The starting design is a nanobody (VHH) modelled against a flavin reductase from Micromonospora.

Target sequence: MRRPHLPLRPLWICAACARPWPCGEARVDLVRRYADDPAGLAGHLAGLLREATTDLDWICPEPPDPATIRRRFLGWSERMRHG

Starting nanobody: EVQLVESGGGLVQPGGSLRLSCAASGRTDNISLRAWYRQAPGKGRELVAGINSKGITRYADSVKGRFTISRDNAKNTLYLQMNSLRPEDTAVYYCVAAFLLYGPSPDDPFGFYHYWGQGTLVTVSS

Co-folded model of the target and the binder:
Amino acid sequence: MRRPHLPLRPLWICAACARPWPCGEARVDLVRRYADDPAGLAGHLAGLLREATTDLDWICPEPPDPATIRRRFLGWSERMRHG
Amino acid sequence: EVQLVESGGGLVQPGGSLRLSCAASGRTDNISLRAWYRQAPGKGRELVAGINSKGITRYADSVKGRFTISRDNAKNTLYLQMNSLRPEDTAVYYCVAAFLLYGPSPDDPFGFYHYWGQGTLVTVSS
Repeated sequence: MRRPHLPLRPLWICAACARPWPCGEARVDLVRRYADDPAGLAGHLAGLLREATTDLDWICPEPPDPATIRRRFLGWSERMRHG
Repeated sequence: EVQLVESGGGLVQPGGSLRLSCAASGRTDNISLRAWYRQAPGKGRELVAGINSKGITRYADSVKGRFTISRDNAKNTLYLQMNSLRPEDTAVYYCVAAFLLYGPSPDDPFGFYHYWGQGTLVTVSS
């Protein structure tokens, strides 16, 4: 059975492949899961972004740049809507 | 490179106490997070407690008030004091050291190198 590509908090690395989450496989899985519900995907990712910001602010020596974290969680999904 | 060795696990009755230790060796400077995770049978790993480079701690809601994370920097050792143990605390406990990994440019995501101990079993049963 393939291991699910879920985030390991508070590091926000992929539990399966150790890359920063969302990894490529996680993005594909999310697009498939929300294929008929793009607003639902956006809401889900916004919630995860809030959680990740809190976690990463705690464990990083300096708070991560908010625009960078926003692009990591949200930017890829906008691009995938149009290709 | 970091090696982590846990100790202190065992069998204890509900309401009892255990103290876990995690000795670190190798490269131990610039650790972003030292933490305890646990994994119960059939479940994923979950954070139990962590301490950041500035000494600020956080705990899972399920253990707040019962567990205390601490460290001894002179001995490079992380501790978890577990009081008022419940059967739900039964799990393999892992210690973790994580180091921030920057991407090659300001626009790239960052991640963490992370090192795990072998785990120590805690069983809480009558």

Every structure and binding outcome described here comes from prediction, and none from measurement. Residues are numbered sequentially along each chain, not by an antibody scheme.

The nanobody straddles a target loop, L8 to I13, and a helix bearing W58 and I59. Binder L33, in CDR1, bridges them by touching target P10, L11, W58 and I59. In CDR2, N52, I56 and R58 gather around target W58, with N52 and the I56 backbone hydrogen bonding to it. From CDR3, A98, F112 and H114 cover target L11, I13, L56 and I59, while F110 reaches target P64 and R72. Framework residues Y37, L47 and W116 line the target loop from L8 to P10.

The first round changes the starting sequence at two positions. Given S32R and G111E, the model expects essentially unaltered binding. Binder R32 rests against target P61 and E111 against target P20, where the original residues only grazed. These closer contacts bring no evident net benefit, and the starting design remains the parent sequence, which is replaced only when a variant improves on it.

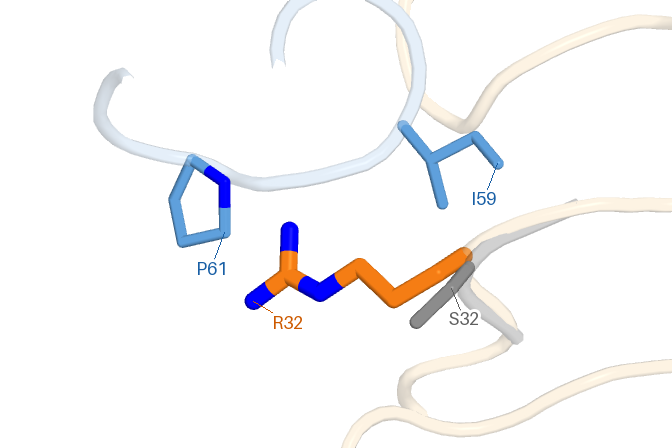
S32R beside target I59 and P61, with the old side chain in gray, the new one in orange and target residues in blue. In every panel, a dashed line is a polar contact in that particular model; the description keeps to bonds found in a majority of the models.

The binder bearing L33E and G50D is predicted to fall far short of the parent sequence, and the model cannot place it reliably. Binder L33 lies among nonpolar target side chains, and G50 skims target W58. Burying carboxylates here would probably cost their hydration without supplying a countercharge.

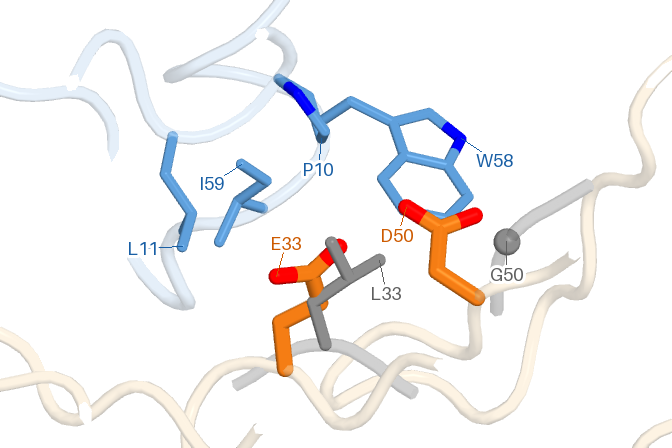
L33E and G50D with target P10, L11, W58 and I59.

Carrying N52W, I56L, F112L and H114L, the binder is expected to attach far less firmly. No dependable pose emerges. The mutations disturb both the CDR2 cluster around target W58 and the CDR3 cover over target L11 and I13, so none can be blamed alone. Hydrophobic replacements are evidently not enough to suit a hydrophobic surface.

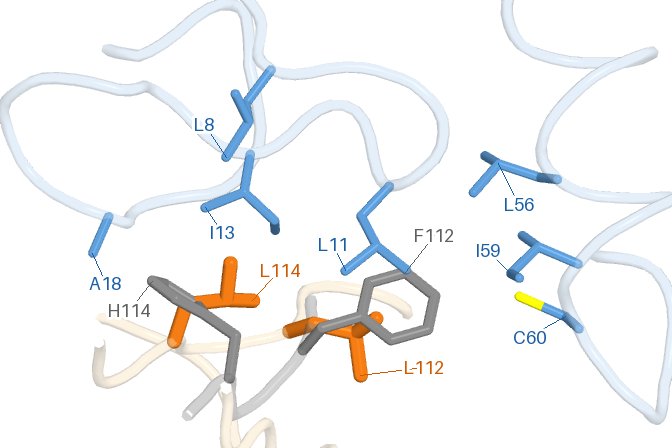
F112L and H114L near target L11, I13, L56 and I59.

If we introduce S32Y, I51V, N52D and D107T, the prediction is much looser binding, with no settled arrangement of the complex. Of the replaced residues, only N52 is closely engaged, hydrogen bonding to the backbone of target W58. Aspartate lacks the amide donor of asparagine, a plausible cause, though the other mutations may contribute.

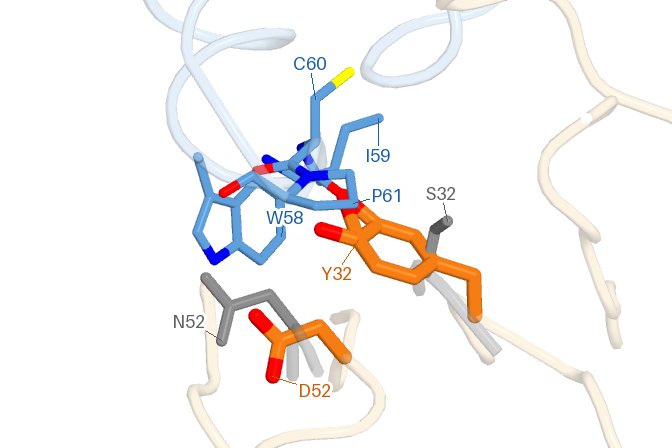
S32Y and N52D alongside target W58, I59, C60 and P61.

Given L33G and D108H, the model expects sharply diminished binding and finds no convincing pose. Binder D108 has no lasting contact with the target, so suspicion falls on position 33. Glycine there removes the side chain that spans the target's loop and helix.

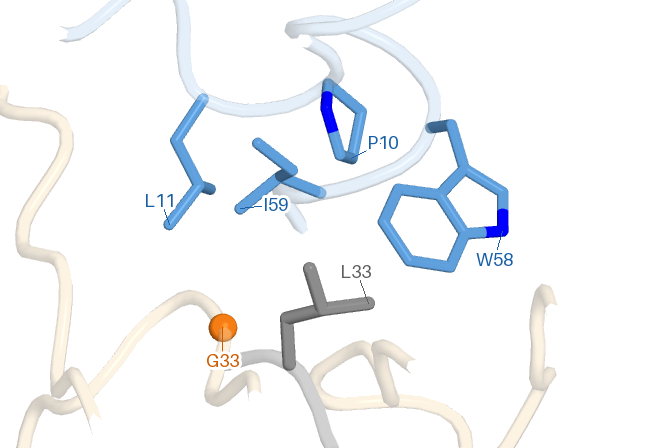
L33G amid target P10, L11, W58 and I59.

The binder bearing N52S, R58I, P109M and F110V greatly underperforms the parent sequence in the prediction. Binder S52 and I58 still touch target W58, but the hydrogen bond from position 52 is gone. V110 gives up the phenylalanine's contact with target P64 and its backbone bond to target R72, while position 109 stays unengaged. Losses in both CDR2 and CDR3 probably add up.

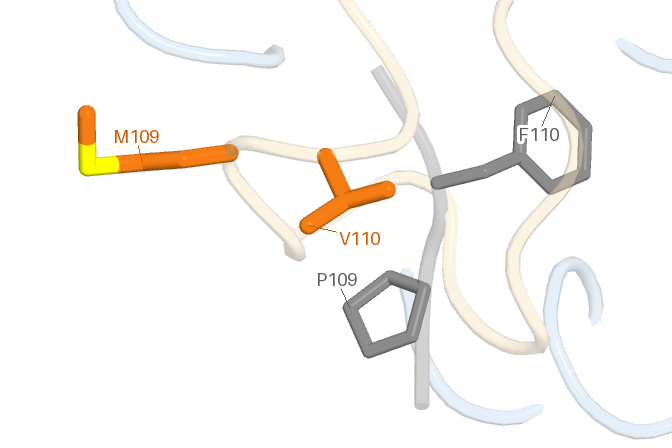
F110V and P109M, with the old binder superimposed on the new pose.

Carrying L101V and D108V, the binder is predicted to attach more firmly. Position 101 makes no persistent contact before or after, but V108 now lies against target P20 and R72, which the aspartate did not engage. A small nonpolar side chain may suit the proline ring and the aliphatic stem of the arginine, although the mutations are not tested separately. Both enter the parent sequence.

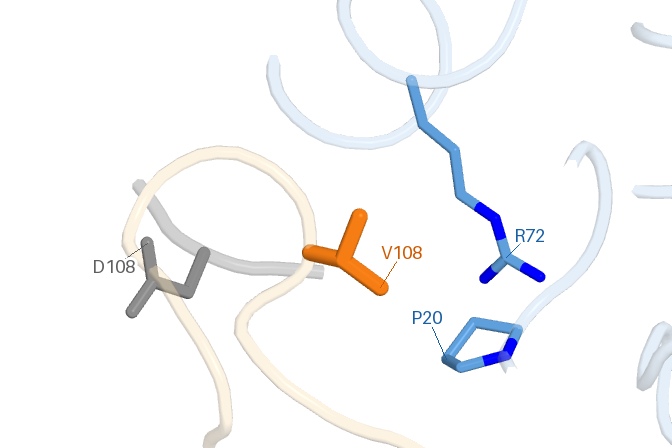
D108V with target P20 and R72.

If we introduce I56M, predicted binding holds steady. Methionine loses the isoleucine's packing against target W58 but keeps the backbone hydrogen bond, and binder Y37 gains contact with target R9. The main chain may matter more than the side chain at binder position 56. The parent keeps isoleucine.

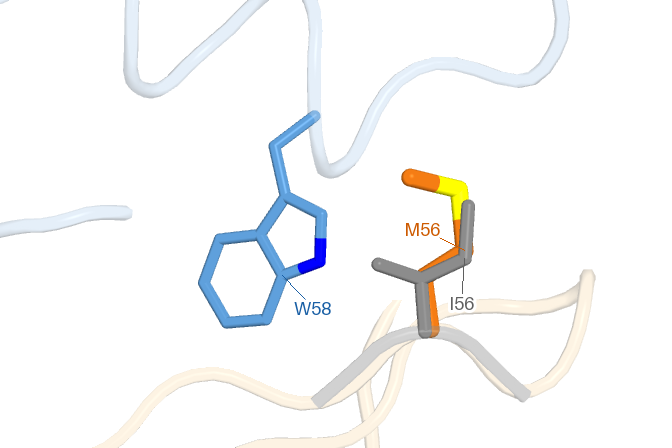
I56M next to target W58.

Given L33P and F112Q, the model expects greatly diminished binding and cannot settle on a pose. Both original side chains contact target L11 and I59. Proline shortens the reach of position 33 and constrains its backbone, while glutamine replaces an aromatic ring with a polar amide, so either could spoil this nonpolar core.

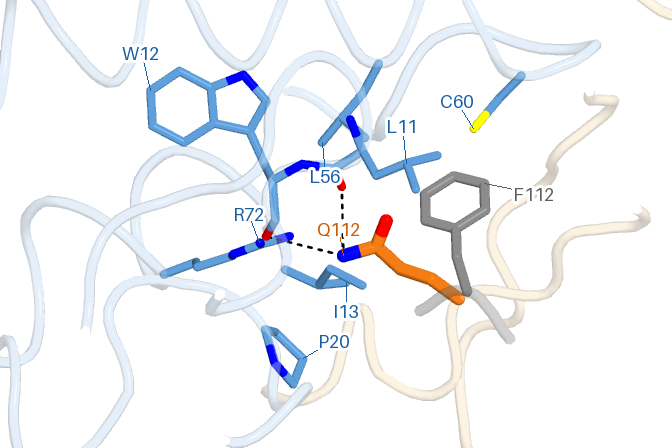
F112Q among target residues including L11, I13, L56 and C60.

The binder bearing N52F and V108R is computed to perform far below the parent sequence. F52 touches target P10 and W58 but lacks the asparagine's hydrogen bond. Although binder S53 gains a bond to the target I59 backbone, L33 parts from target W58 and I59, and I56 loses its backbone bond. R108 trades the valine's packing for a bond to the target P22 backbone, close to target R27. Crowding in CDR2 and repulsion between the arginines are both plausible penalties.

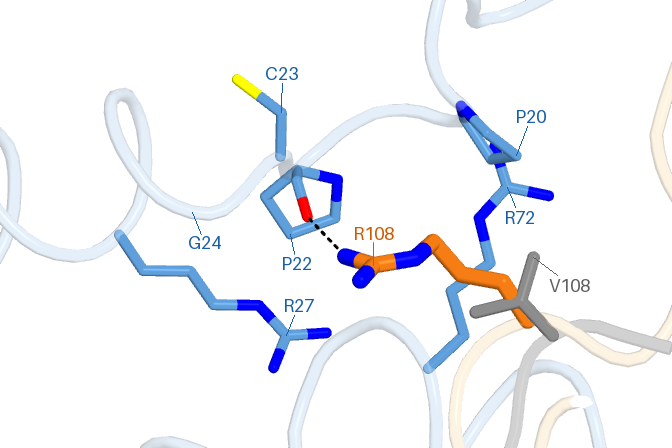
V108R near target P20, P22, R27 and R72.

Carrying G111T, the binder is expected to attach more firmly. Threonine only brushes target I13 and P20, where glycine had no stable contact in this parent, and binder H114 gains contact with target L11. Such light contacts explain the result only in part; threonine may also steady CDR3 by restricting its backbone. T111 joins the parent sequence.

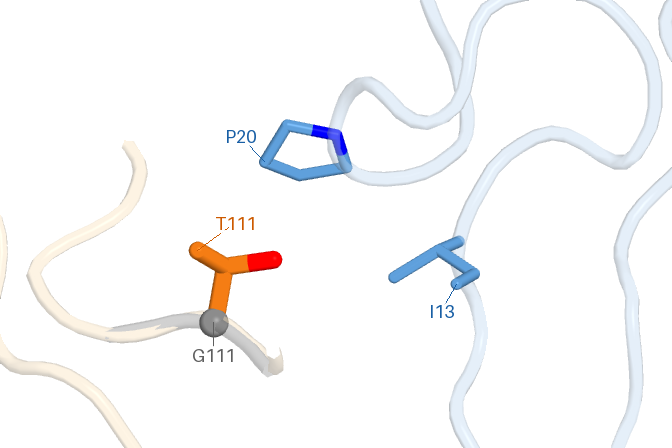
G111T with target I13 and P20.

If we introduce L33T, G50N, N52E and D107S, the model shows much looser binding and no trustworthy pose. Binder D107 only skirts target T68, R71 and R72. The likelier trouble lies around target W58, where the binder loses a leucine and a hydrogen bond donor at position 52 while adding bulk at position 50.

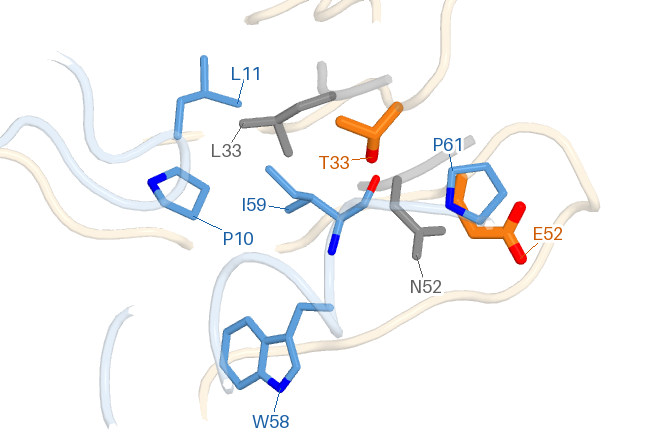
L33T and N52E facing target P10, L11, W58 and I59.

Given R58V and D107Y, the model expects diminished binding. Binder V58 still touches target W58 but cannot make the bond to the target T54 backbone that arginine forms in this parent, and H114 loses target L11. Y107 lies against target R71, yet removing a negative charge beside target arginines may outweigh that contact.

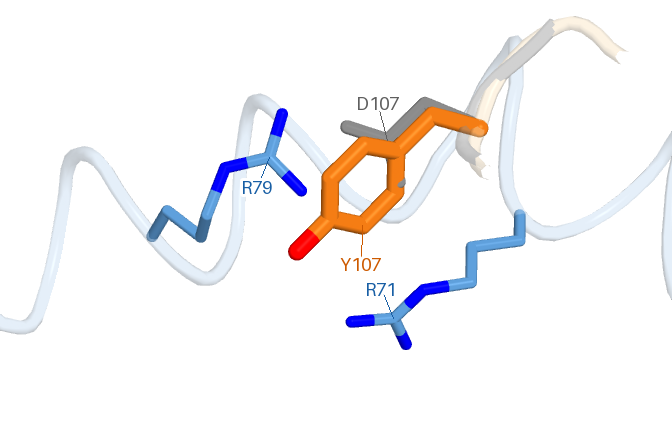
D107Y beside target R71 and R79.

The binder bearing S32N, K54R, Y113K and H114P is predicted to outperform the parent sequence. N32 hydrogen bonds to the backbone of target I59, and R54 to that of target W58 and C60, where their predecessors made only glancing contact. P114 keeps target I13 but releases L11, and position 113 remains unengaged. Elsewhere, binder P104 meets target P20, and F112 shifts from target L56 to C60. The gain belongs to the set, and all four mutations are carried forward.

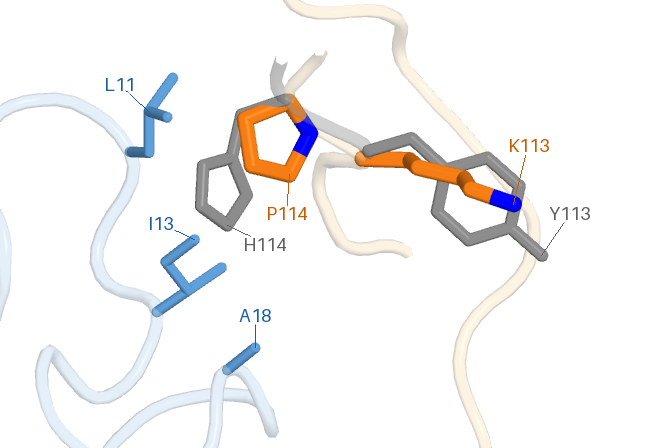
H114P and Y113K with target L11, I13 and A18.

Carrying G50L, the binder is predicted to attach far less firmly. Leucine makes fuller contact with target P10 and W58 than glycine does, but binder N32 and I56 lose their hydrogen bonds and Y37 loses its packing against target R9. The added bulk appears to wedge the surfaces apart, consistent with the poor showing of the variants containing G50D and G50N.

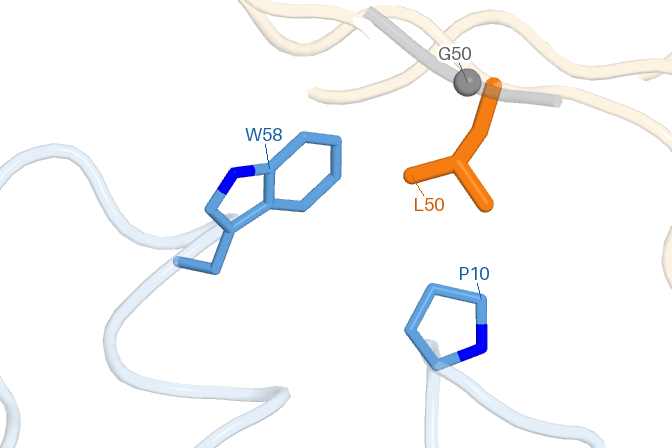
G50L against target P10 and W58.

If we introduce L33I, modelled binding stays about level. Isoleucine retains target W58 and I59 while giving up P10 and L11, and binder N32 loses its bond to target I59. This suggests that those lost contacts are dispensable so long as a leucine-sized hydrophobe meets the helix. The parent retains L33.

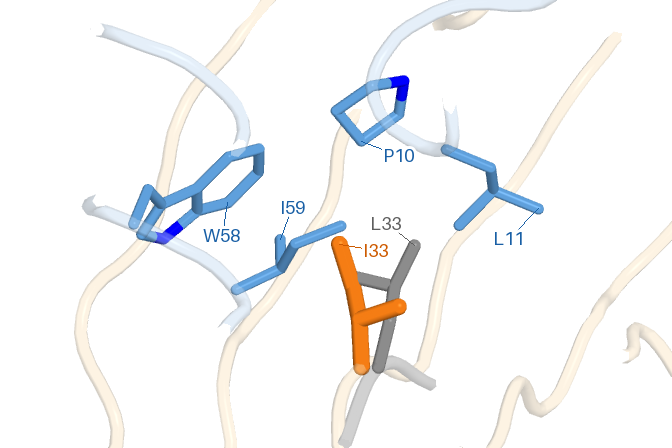
L33I with target P10, L11, W58 and I59.

Given R54K, a return to the original residue, the model expects unaltered binding. Lysine merely grazes target P61, and the bonds to the backbone of target W58 and C60 disappear. Arginine is therefore unlikely to be the main source of the earlier joint gain, though it stays in the parent sequence.

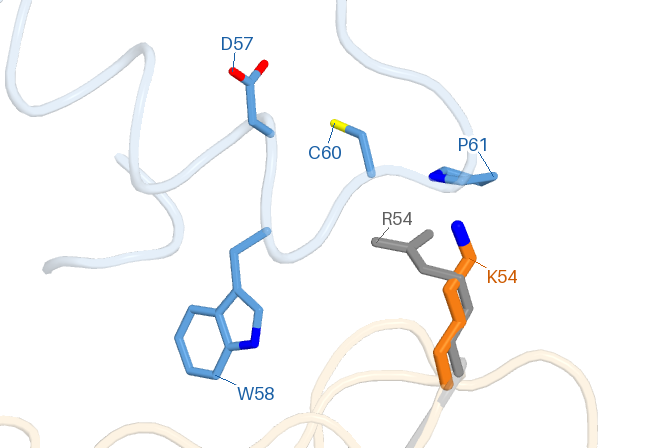
R54K near target D57, W58, C60 and P61.

The binder bearing N52Y and R58Y is predicted to underperform the parent sequence. Y52 spreads over target P10, W58 and I59 without the asparagine's hydrogen bond, and binder Y58 finds no lasting partner. Binder S53 gains a bond to target I59, but L33 and R54 lose their hold on target W58, and Y37 its packing against target R9. As with phenylalanine, a ring at position 52 seems to displace its neighbours.

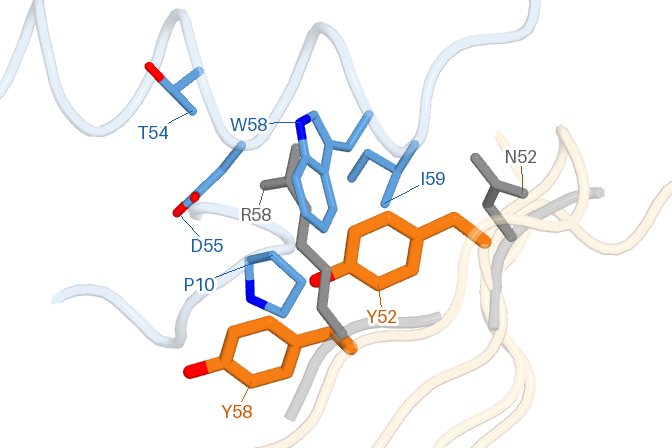
N52Y and R58Y around target P10, T54, W58 and I59.

If we introduce N52V, A98V, T111W and F112I, the prediction is looser binding. V52 touches target W58 without hydrogen bonding, and I112 keeps target L11 but exchanges I59 and C60 for I13. V98 and W111 keep their predecessors' partners. Binder N32 loses its bond and L33 leaves target P10 and L11, and new contacts from binder R58, L100 and P106 apparently do not make up the combined losses.

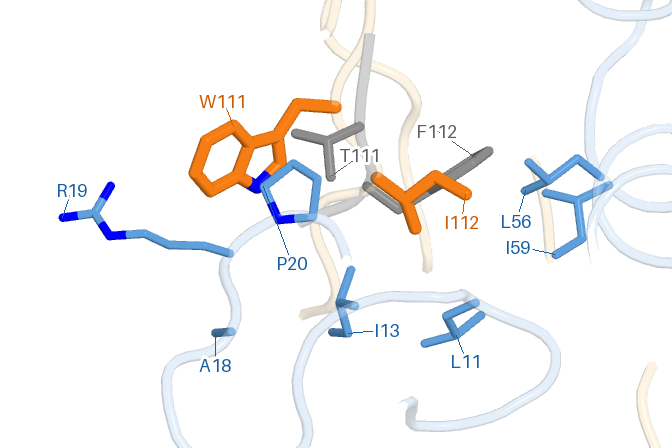
F112I and T111W with target L11, I13, P20 and I59.

The best design overall carries S32N, K54R, L101V, D108V, G111T, Y113K and H114P. It is predicted to bind far better than the starting nanobody, with a confidently modelled interface.

Final nanobody: EVQLVESGGGLVQPGGSLRLSCAASGRTDNINLRAWYRQAPGKGRELVAGINSRGITRYADSVKGRFTISRDNAKNTLYLQMNSLRPEDTAVYYCVAAFLVYGPSPDVPFTFKPYWGQGTLVTVSS

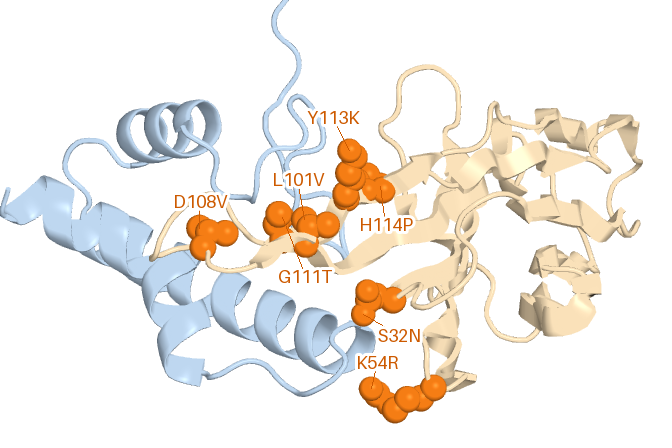
The whole final complex, with the target in pale blue, the binder in pale orange and side chains that differ from the start as orange spheres.

The predictions favor a binder that covers the nonpolar patch formed by target P10, L11, W58 and I59 without crowding it. That means leucine or isoleucine at binder position 33, glycine at 50, and asparagine at 52 to bond to the target W58 backbone. Phenylalanines at 110 and 112 extend the cover toward target C60, while framework Y37, L47 and W116 hold the target loop. Every variant replacing binder N52, R58, F110 or F112 fares worse, although always in company with other mutations. Binder positions 54 and 56 tolerate the conservative changes tried.

Around target P20, the predictions favor modest, uncharged side chains: threonine at binder position 111 and probably valine at 108. Binder D107 appears worth keeping, since it forms salt bridges with target R71 and R79 in the final model. The changes to avoid are polar residues, glycine or proline at 33, added bulk at 50, aromatic or acidic residues at 52, and probably positive charge at 108. Near target W58 especially, the modelled interface gains little from a new contact that costs the neighbouring residues theirs.